Side-chain swaps in a minibinder for an ASCH domain

The target is an ASCH domain-containing protein from Katanobacteria.

Target sequence: MEVLIMAPEHKAGIQGINGKVGTKKVTIRNRHRPQFRVDDMIRIVSSDDSWGCATILTSVEFYTYATIPEKDFVDDGFISREDMISGMKKYYPQIEPTSEVTVLRWGRIFMSWAKR

Starting binder: NEEEEEIERIMRIQARVTQLLDSPDVLEHREEIEEEIEELRERVKGVPEYKEEVEKFIKEAEDELKEKSQ

Predicted complex (target, then binder):
């Protein structure tokens, strides 16, 4: 089972809060990541190990930073391509517009836990 | 270890039920969904730490199946 690590603040957006479903269903990942496949069960876990959940991938698409469709980076919360690249450079200072990315989308969260 | 393997089996069953409930052909899979739910009820006894979460999933799945059957 593949694992996606997320910043801890995304808990409510991914798994929902107070009976409301989460609305964050996409992430953009640096590099080509062909181990992720549509219909695979995955775990999404916080980087501080304070929460986790399980879901199913509904989309796996490969691009470069220059070719990611606008819908994908807007849905991931970026205002523009420049905003996305600037945000990603905080973690990957050497990326170029031709550097590869993977866009992952998932369905509803079917299990959640603390401290995973 | 054995507990982690059982949790993963439970998650795979939950994933299958979720996929069937989300399919356009959900009612054609009613019997399979019900069988998988009964398997969840039995398996959760072996991992009481997850009992509340799995039972919540079961209730929601059964309610959704009932609504789609009407």
């Amino acid at each position: 089972m593949e694992v996606l690590i997320m910043a801890p603040e995304h808990k409510a957006g991914i798994q929902g809060i107070n009976g409301k479903v989460g609305t964050k269903k996409v992430t953009i990942r640096n590099r080509h990541r062909p181990q992720f496949r549509v219909d695979d069960m995955i775990r999404i876990v916080s980087s501080d190990d304070s929460w986790g959940c399980a879901t199913i991938l509904t989309s796996v698409e490969f691009y470069t930073y220059a070719t990611i469709p606008e819908k994908d980076f807007v849905d991931d919360g970026f205002i523009s391509r420049e905003d996305m690249i600037s945000g990603m450079k905080k973690y990957y200072p050497q990326i170029e517009p031709t550097s590869e990315v993977t866009v992952l989308r998932w369905g509803r969260i079917f299990m959640s836990w603390a401290k995973r | 270890n054995e507990e982690e393997e059982e949790i993963e089996r439970i998650m795979r069953i939950q994933a299958r039920v979720t996929q069937l409930l989300d399919s356009p052909d959900v009612l054609e899979h009613r019997e399979e969904i019900e069988e998988e739910i009964e398997e969840l009820r039995e398996r959760v006894k072996g991992v009481p730490e997850y009992k509340e979460e799995v039972e919540k999933f079961i209730k929601e799945a059964e309610d959704e199946l009932k609504e789609k059957s009407q």

Nothing here is measured: all structures and outcomes are computed predictions.

Problem: Does swapping binder methionine 11 to glutamate and alanine 15 to methionine weaken predicted binding?

Solution: Yes, it does. In the starting design's first helix, Met11 rests against target Met41, Met111 and Trp113, and Ala15 against target Ile56 and Phe110. The mutant cannot be placed reliably. Added charge or bulk may disturb this greasy patch, but neither swap can be singled out.

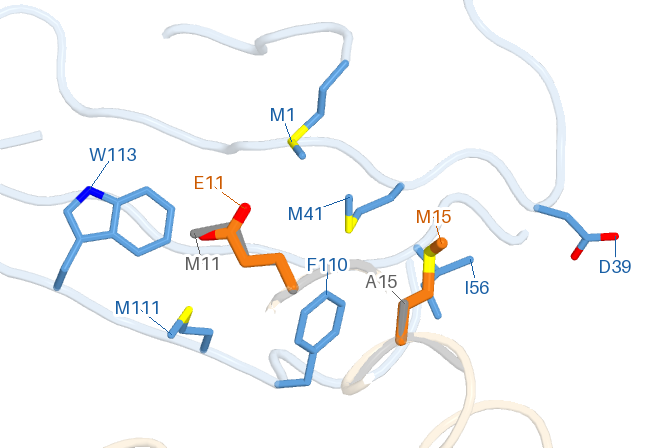
Methionine 11 to glutamate and alanine 15 to methionine, overlaid on the earlier pose near target Met41, Ile56 and Phe110, with old side chains gray, new ones orange and target residues blue. Throughout, dashed lines are the polar contacts of just the one model drawn; some don't hold up in repeat predictions, and the text doesn't count them.

Problem: Is the methionine 11 to leucine mutant predicted to bind worse than the starting design?

Solution: No, it is far better, and becomes the current lead. Leu11 keeps target Met41 and Met111, trading Trp113 for Met1 and Arg43. Binder Gln14, Thr18 and Tyr50 gain contact with target Met111, Phe110 and Trp113, respectively. The compact, branched leucine may seat the helix more snugly.

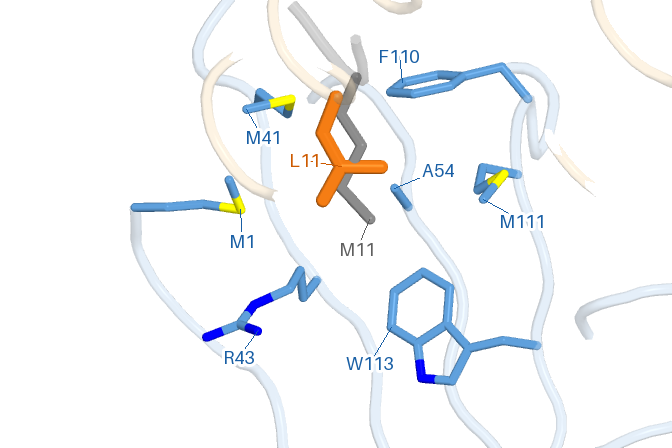
Methionine 11 to leucine, near target Met1, Met41, Arg43 and Met111.

Problem: After swapping leucine 11 to phenylalanine, is the binder expected to attach better?

Solution: No, much less well. Where leucine fits among the target's methionines, the model now finds no dependable arrangement. The rigid ring is probably too bulky.

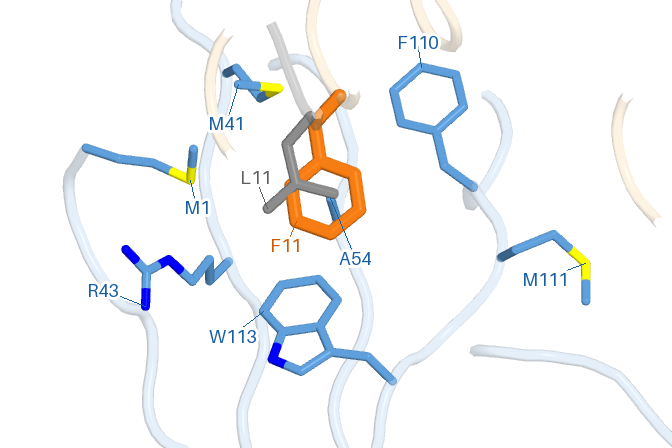
Leucine 11 to phenylalanine, near target Met41 and Met111.

Problem: Does glutamate 36 to leucine make the binder less effective in the model?

Solution: No, it is about equally effective, and the current lead stays. Neither side chain at this second-helix position keeps in touch with the target.

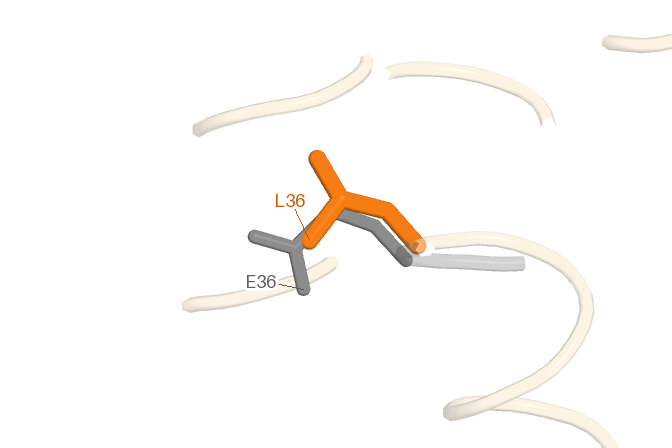
Glutamate 36 to leucine, with no target residue close enough to draw.

Problem: With glutamate 8 to glutamine and leucine 11 to asparagine, does the mutant gain or lose predicted affinity?

Solution: It loses a great deal. Binder Glu8 lies against target Met1 in the current lead, whereas the mutant has no trustworthy placement. Short, polar asparagine may replace leucine's packing poorly, though glutamine could contribute.

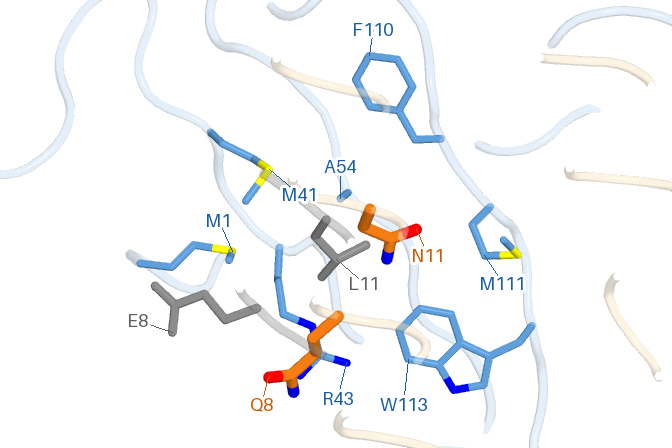
Glutamate 8 to glutamine and leucine 11 to asparagine, near target Met1, Met41 and Met111.

Problem: Can the phenylalanine 57 to leucine mutant out-bind the current lead in the prediction?

Solution: No, it falls far short. Binder Phe57, in the third helix, meets target Phe110; with leucine, the binding arrangement becomes uncertain. The larger aromatic surface seems important, perhaps also for bracing the binder's helices.

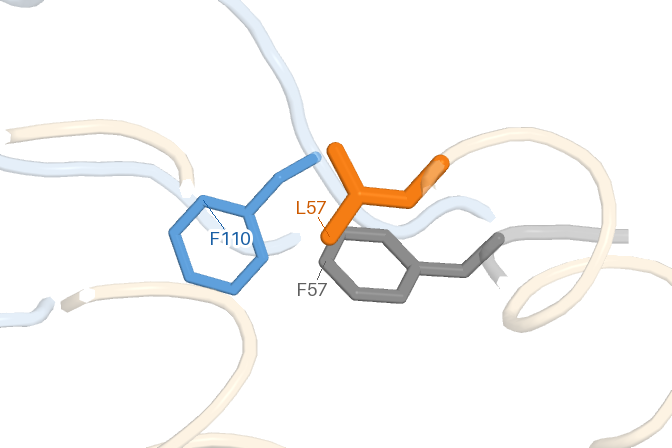
Phenylalanine 57 to leucine, beside target Phe110.

Problem: Does swapping both glutamate 8 and glutamate 64 to aspartate weaken computed binding?

Solution: Yes, greatly. Binder Asp8 exchanges contact with target Met1 for a salt bridge to Arg43. In the third helix, Asp64 loses glutamate's salt bridge to target Arg108, and binder Thr18 also parts from that arginine. Aspartate keeps the charge but may lack the reach at 64, although the swaps are not separated.

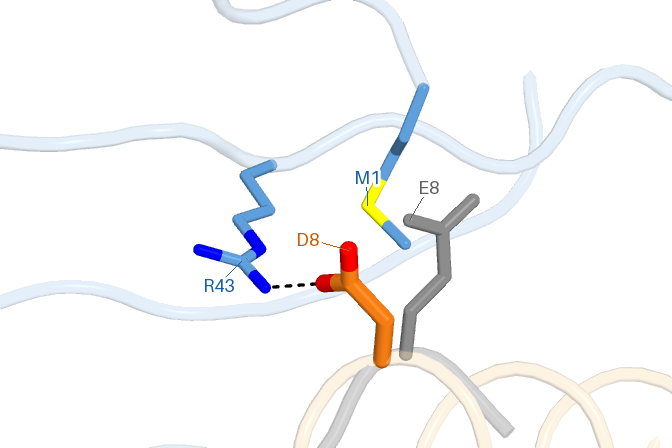
Glutamate 8 to aspartate, near target Met1 and Arg43.

Problem: Is the mutant with threonine 18 to valine and aspartate 22 to glutamate a worse predicted binder than the current lead?

Solution: No, it is better, and both swaps carry forward. Val18 touches the same target residues as threonine, Ile56, Arg108 and Phe110, with a methyl replacing the hydroxyl. The longer Glu22 keeps the salt bridge to target Arg108 and now also lies along it. Either the greasier surface or the extra reach could explain the gain.

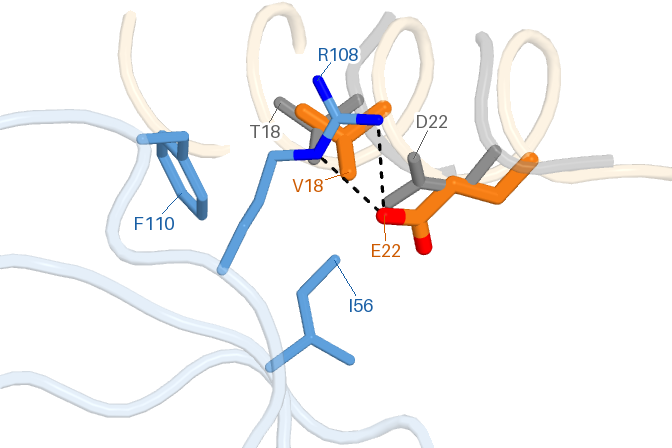
Threonine 18 to valine and aspartate 22 to glutamate, near target Ile56, Arg108 and Phe110.

Problem: After glutamate 2 to alanine, should the binder attach better, according to the model?

Solution: No, about as before, so the swap is dropped. This position at the start of the first helix has no lasting target contact either way.

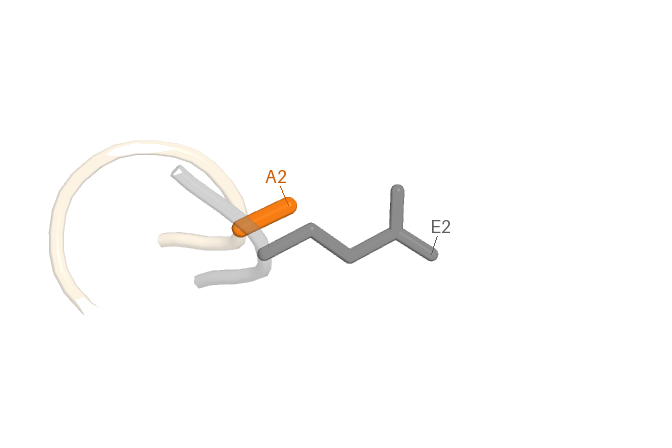
Glutamate 2 to alanine, with no target residue near enough to show.

Problem: Does glutamine 19 to lysine render the binder less effective in the prediction?

Solution: No, more effective, making this the current lead. Lys19 preserves glutamine's contact with target Ile56 and adds a hydrogen bond to the backbone of target Asp39. Its long chain apparently supplies packing while carrying the amino group to a polar partner.

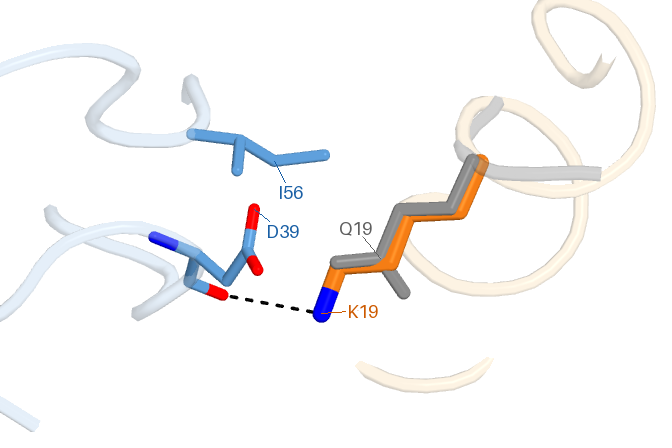
Glutamine 19 to lysine, near target Asp39 and Ile56.

Problem: Is affinity predicted to rise or fall with leucine 11 to methionine and glutamate 60 to alanine?

Solution: It falls. Leu11 by now touches target Met1, Met41, Ala54, Met111 and Trp113. Methionine keeps all but Met1, and binder Gln14 gains a hydrogen bond to the target's Phe110 backbone. Position 60 makes no persistent target contact in either form. Leucine's earlier advantage points to position 11, though alanine may matter too.

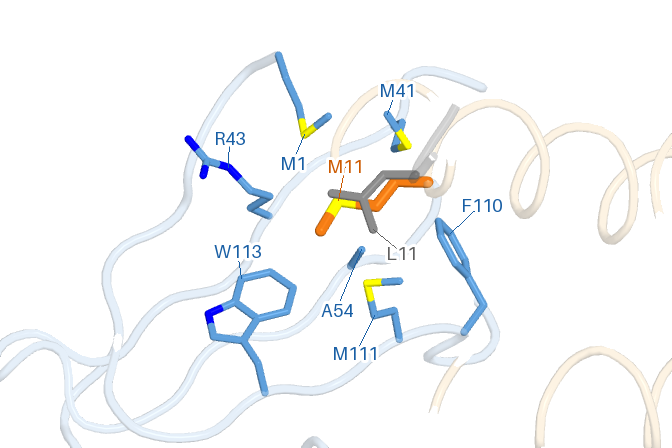
Leucine 11 to methionine, near target Met1, Met41 and Trp113.

Problem: With glutamate 49 to methionine and glutamate 53 to serine, can the mutant beat the current lead's modelled binding?

Solution: No, it falls well short. Binder loop position 49, previously unengaged, reaches target Trp113. In the third helix, Ser53 retains contact with target Met111 and adds backbone hydrogen bonds to Met111 and Ser112. However, the binder shifts: Ile7 and Ile10 take over target Met111 from Leu11 and Gln14, Leu11 meets target Phe110, and Ala15 leaves target Met41. The new contacts seem to cost a better overall fit.

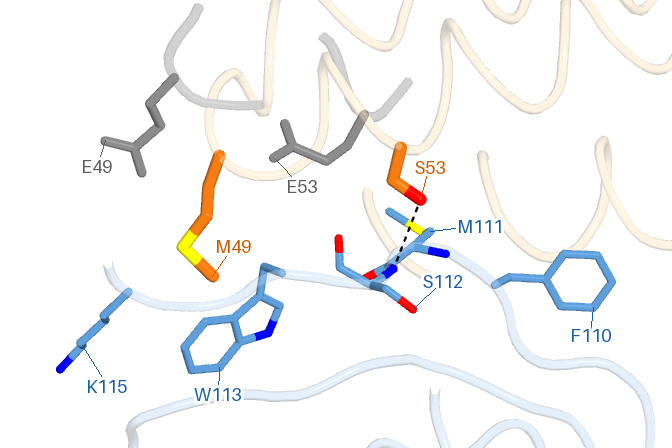
Glutamate 49 to methionine and glutamate 53 to serine, near target Met111, Ser112 and Trp113.

Problem: Does leucine 11 to lysine weaken predicted binding?

Solution: Yes, severely. Leucine's nonpolar seat gives way to an uncertain placement. A positive charge among methionines and near target Arg43 is probably unwelcome.

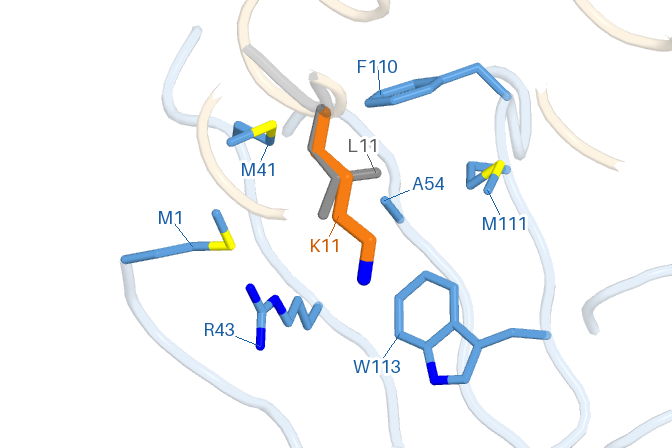
Leucine 11 to lysine, overlaid on the earlier pose near target Met41, Arg43 and Met111.

Problem: Is the glutamate 64 to glycine mutant expected to bind worse than the current lead?

Solution: Yes, far worse. The salt bridge to target Arg108 disappears, and binder Val18 and Glu22 lose that arginine too. As the aspartate mutant also suggests, Glu64 may hold it in place for them. Glycine can additionally loosen a helix.

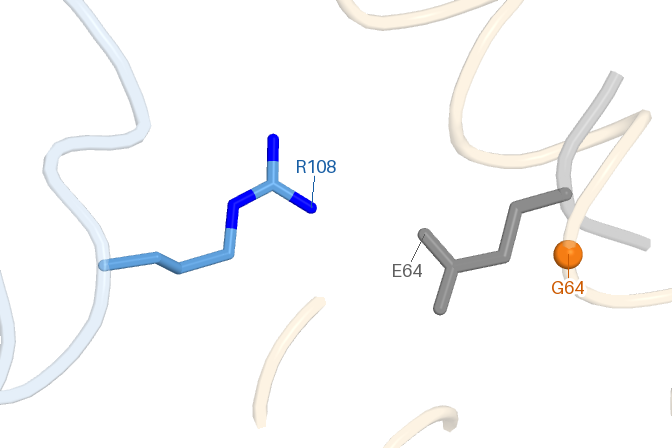
Glutamate 64 to glycine, beside target Arg108.

Problem: After glutamate 8 to methionine and glutamate 22 to arginine, does the modelled binder attach better?

Solution: No, far less well. The original glutamates engage target Met1 and Arg108, respectively, but the mutant settles into no convincing position. Repulsion between binder Arg22 and target Arg108 is plausible, though Met8 may share responsibility.

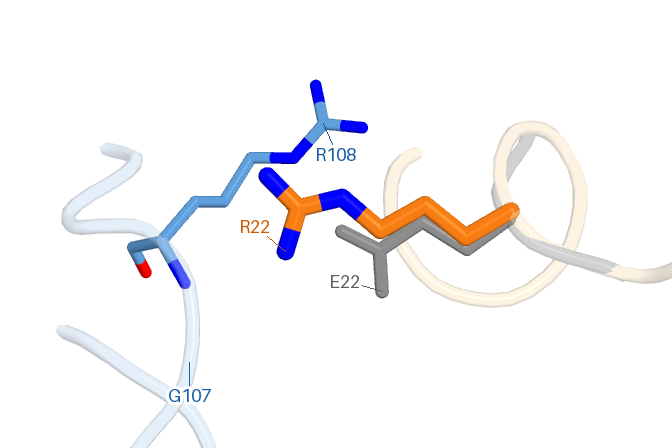
Glutamate 22 to arginine, overlaid on the earlier pose near target Gly107 and Arg108.

Problem: Does leucine 11 to glutamate make the binder less effective, as computed?

Solution: No, it is about equally effective, and leucine stays. Glu11 loses target Met1 and Trp113, keeps Met41, Ala54 and Met111, and forms a salt bridge with Arg43. Binder Gln14 and Glu53 gain hydrogen bonds to the target backbone at Phe110 and Ser112. These polar contacts may offset the lost packing. This casts suspicion on Met15 in the first mutant, although the surrounding binder sequence differs.

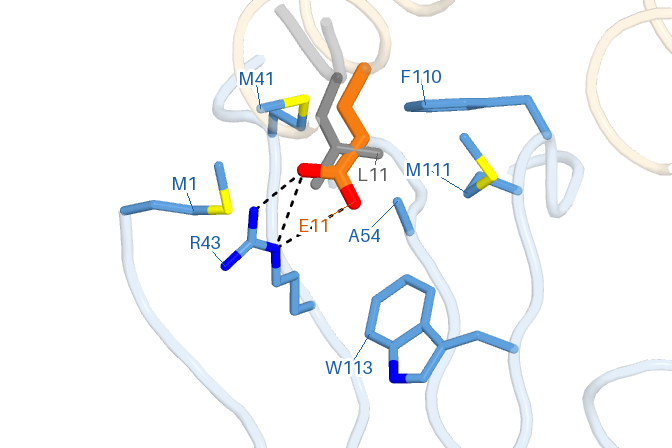
Leucine 11 to glutamate, near target Met41, Arg43 and Met111.

The best design overall carries Leu11, Val18, Lys19 and Glu22. It has a confidently modelled interface and is predicted to bind far better than the start.

Final binder: NEEEEEIERILRIQARVVKLLESPDVLEHREEIEEEIEELRERVKGVPEYKEEVEKFIKEAEDELKEKSQ

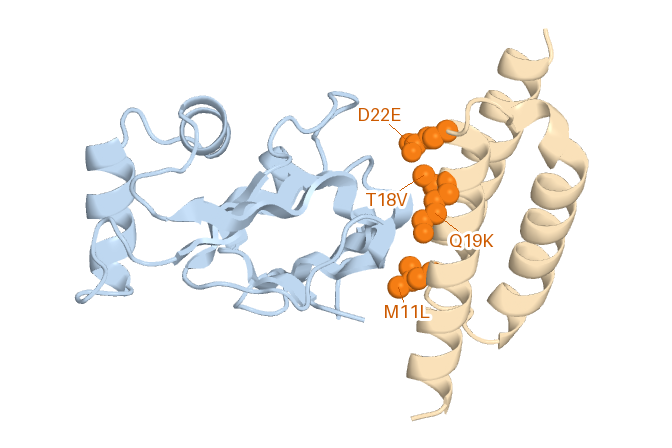
The final complex, with the target pale blue, the binder pale orange and the side chains that differ from the start as orange spheres.

The predictions favor a helix covering the target's nonpolar strand residues Met41, Ile56, Phe110, Met111 and Trp113. Binder position 11 suits leucine, with glutamate comparable, apparently by pairing with target Arg43. Position 57 favors phenylalanine against target Phe110, and position 19 favors lysine reaching the target's Asp39 backbone. Around target Arg108, the favored combination is valine at 18 with glutamates at 22 and 64.

The predictions disfavor phenylalanine, lysine or methionine at 11, leucine at 57 and glycine at 64. Paired swaps suggest, less certainly, avoiding asparagine at 11, bulk at 15, positive charge at 22, aspartate at 64, and changes at 49 and 53 that displace the binder. The swaps at 2 and 36, away from the interface, make little predicted difference.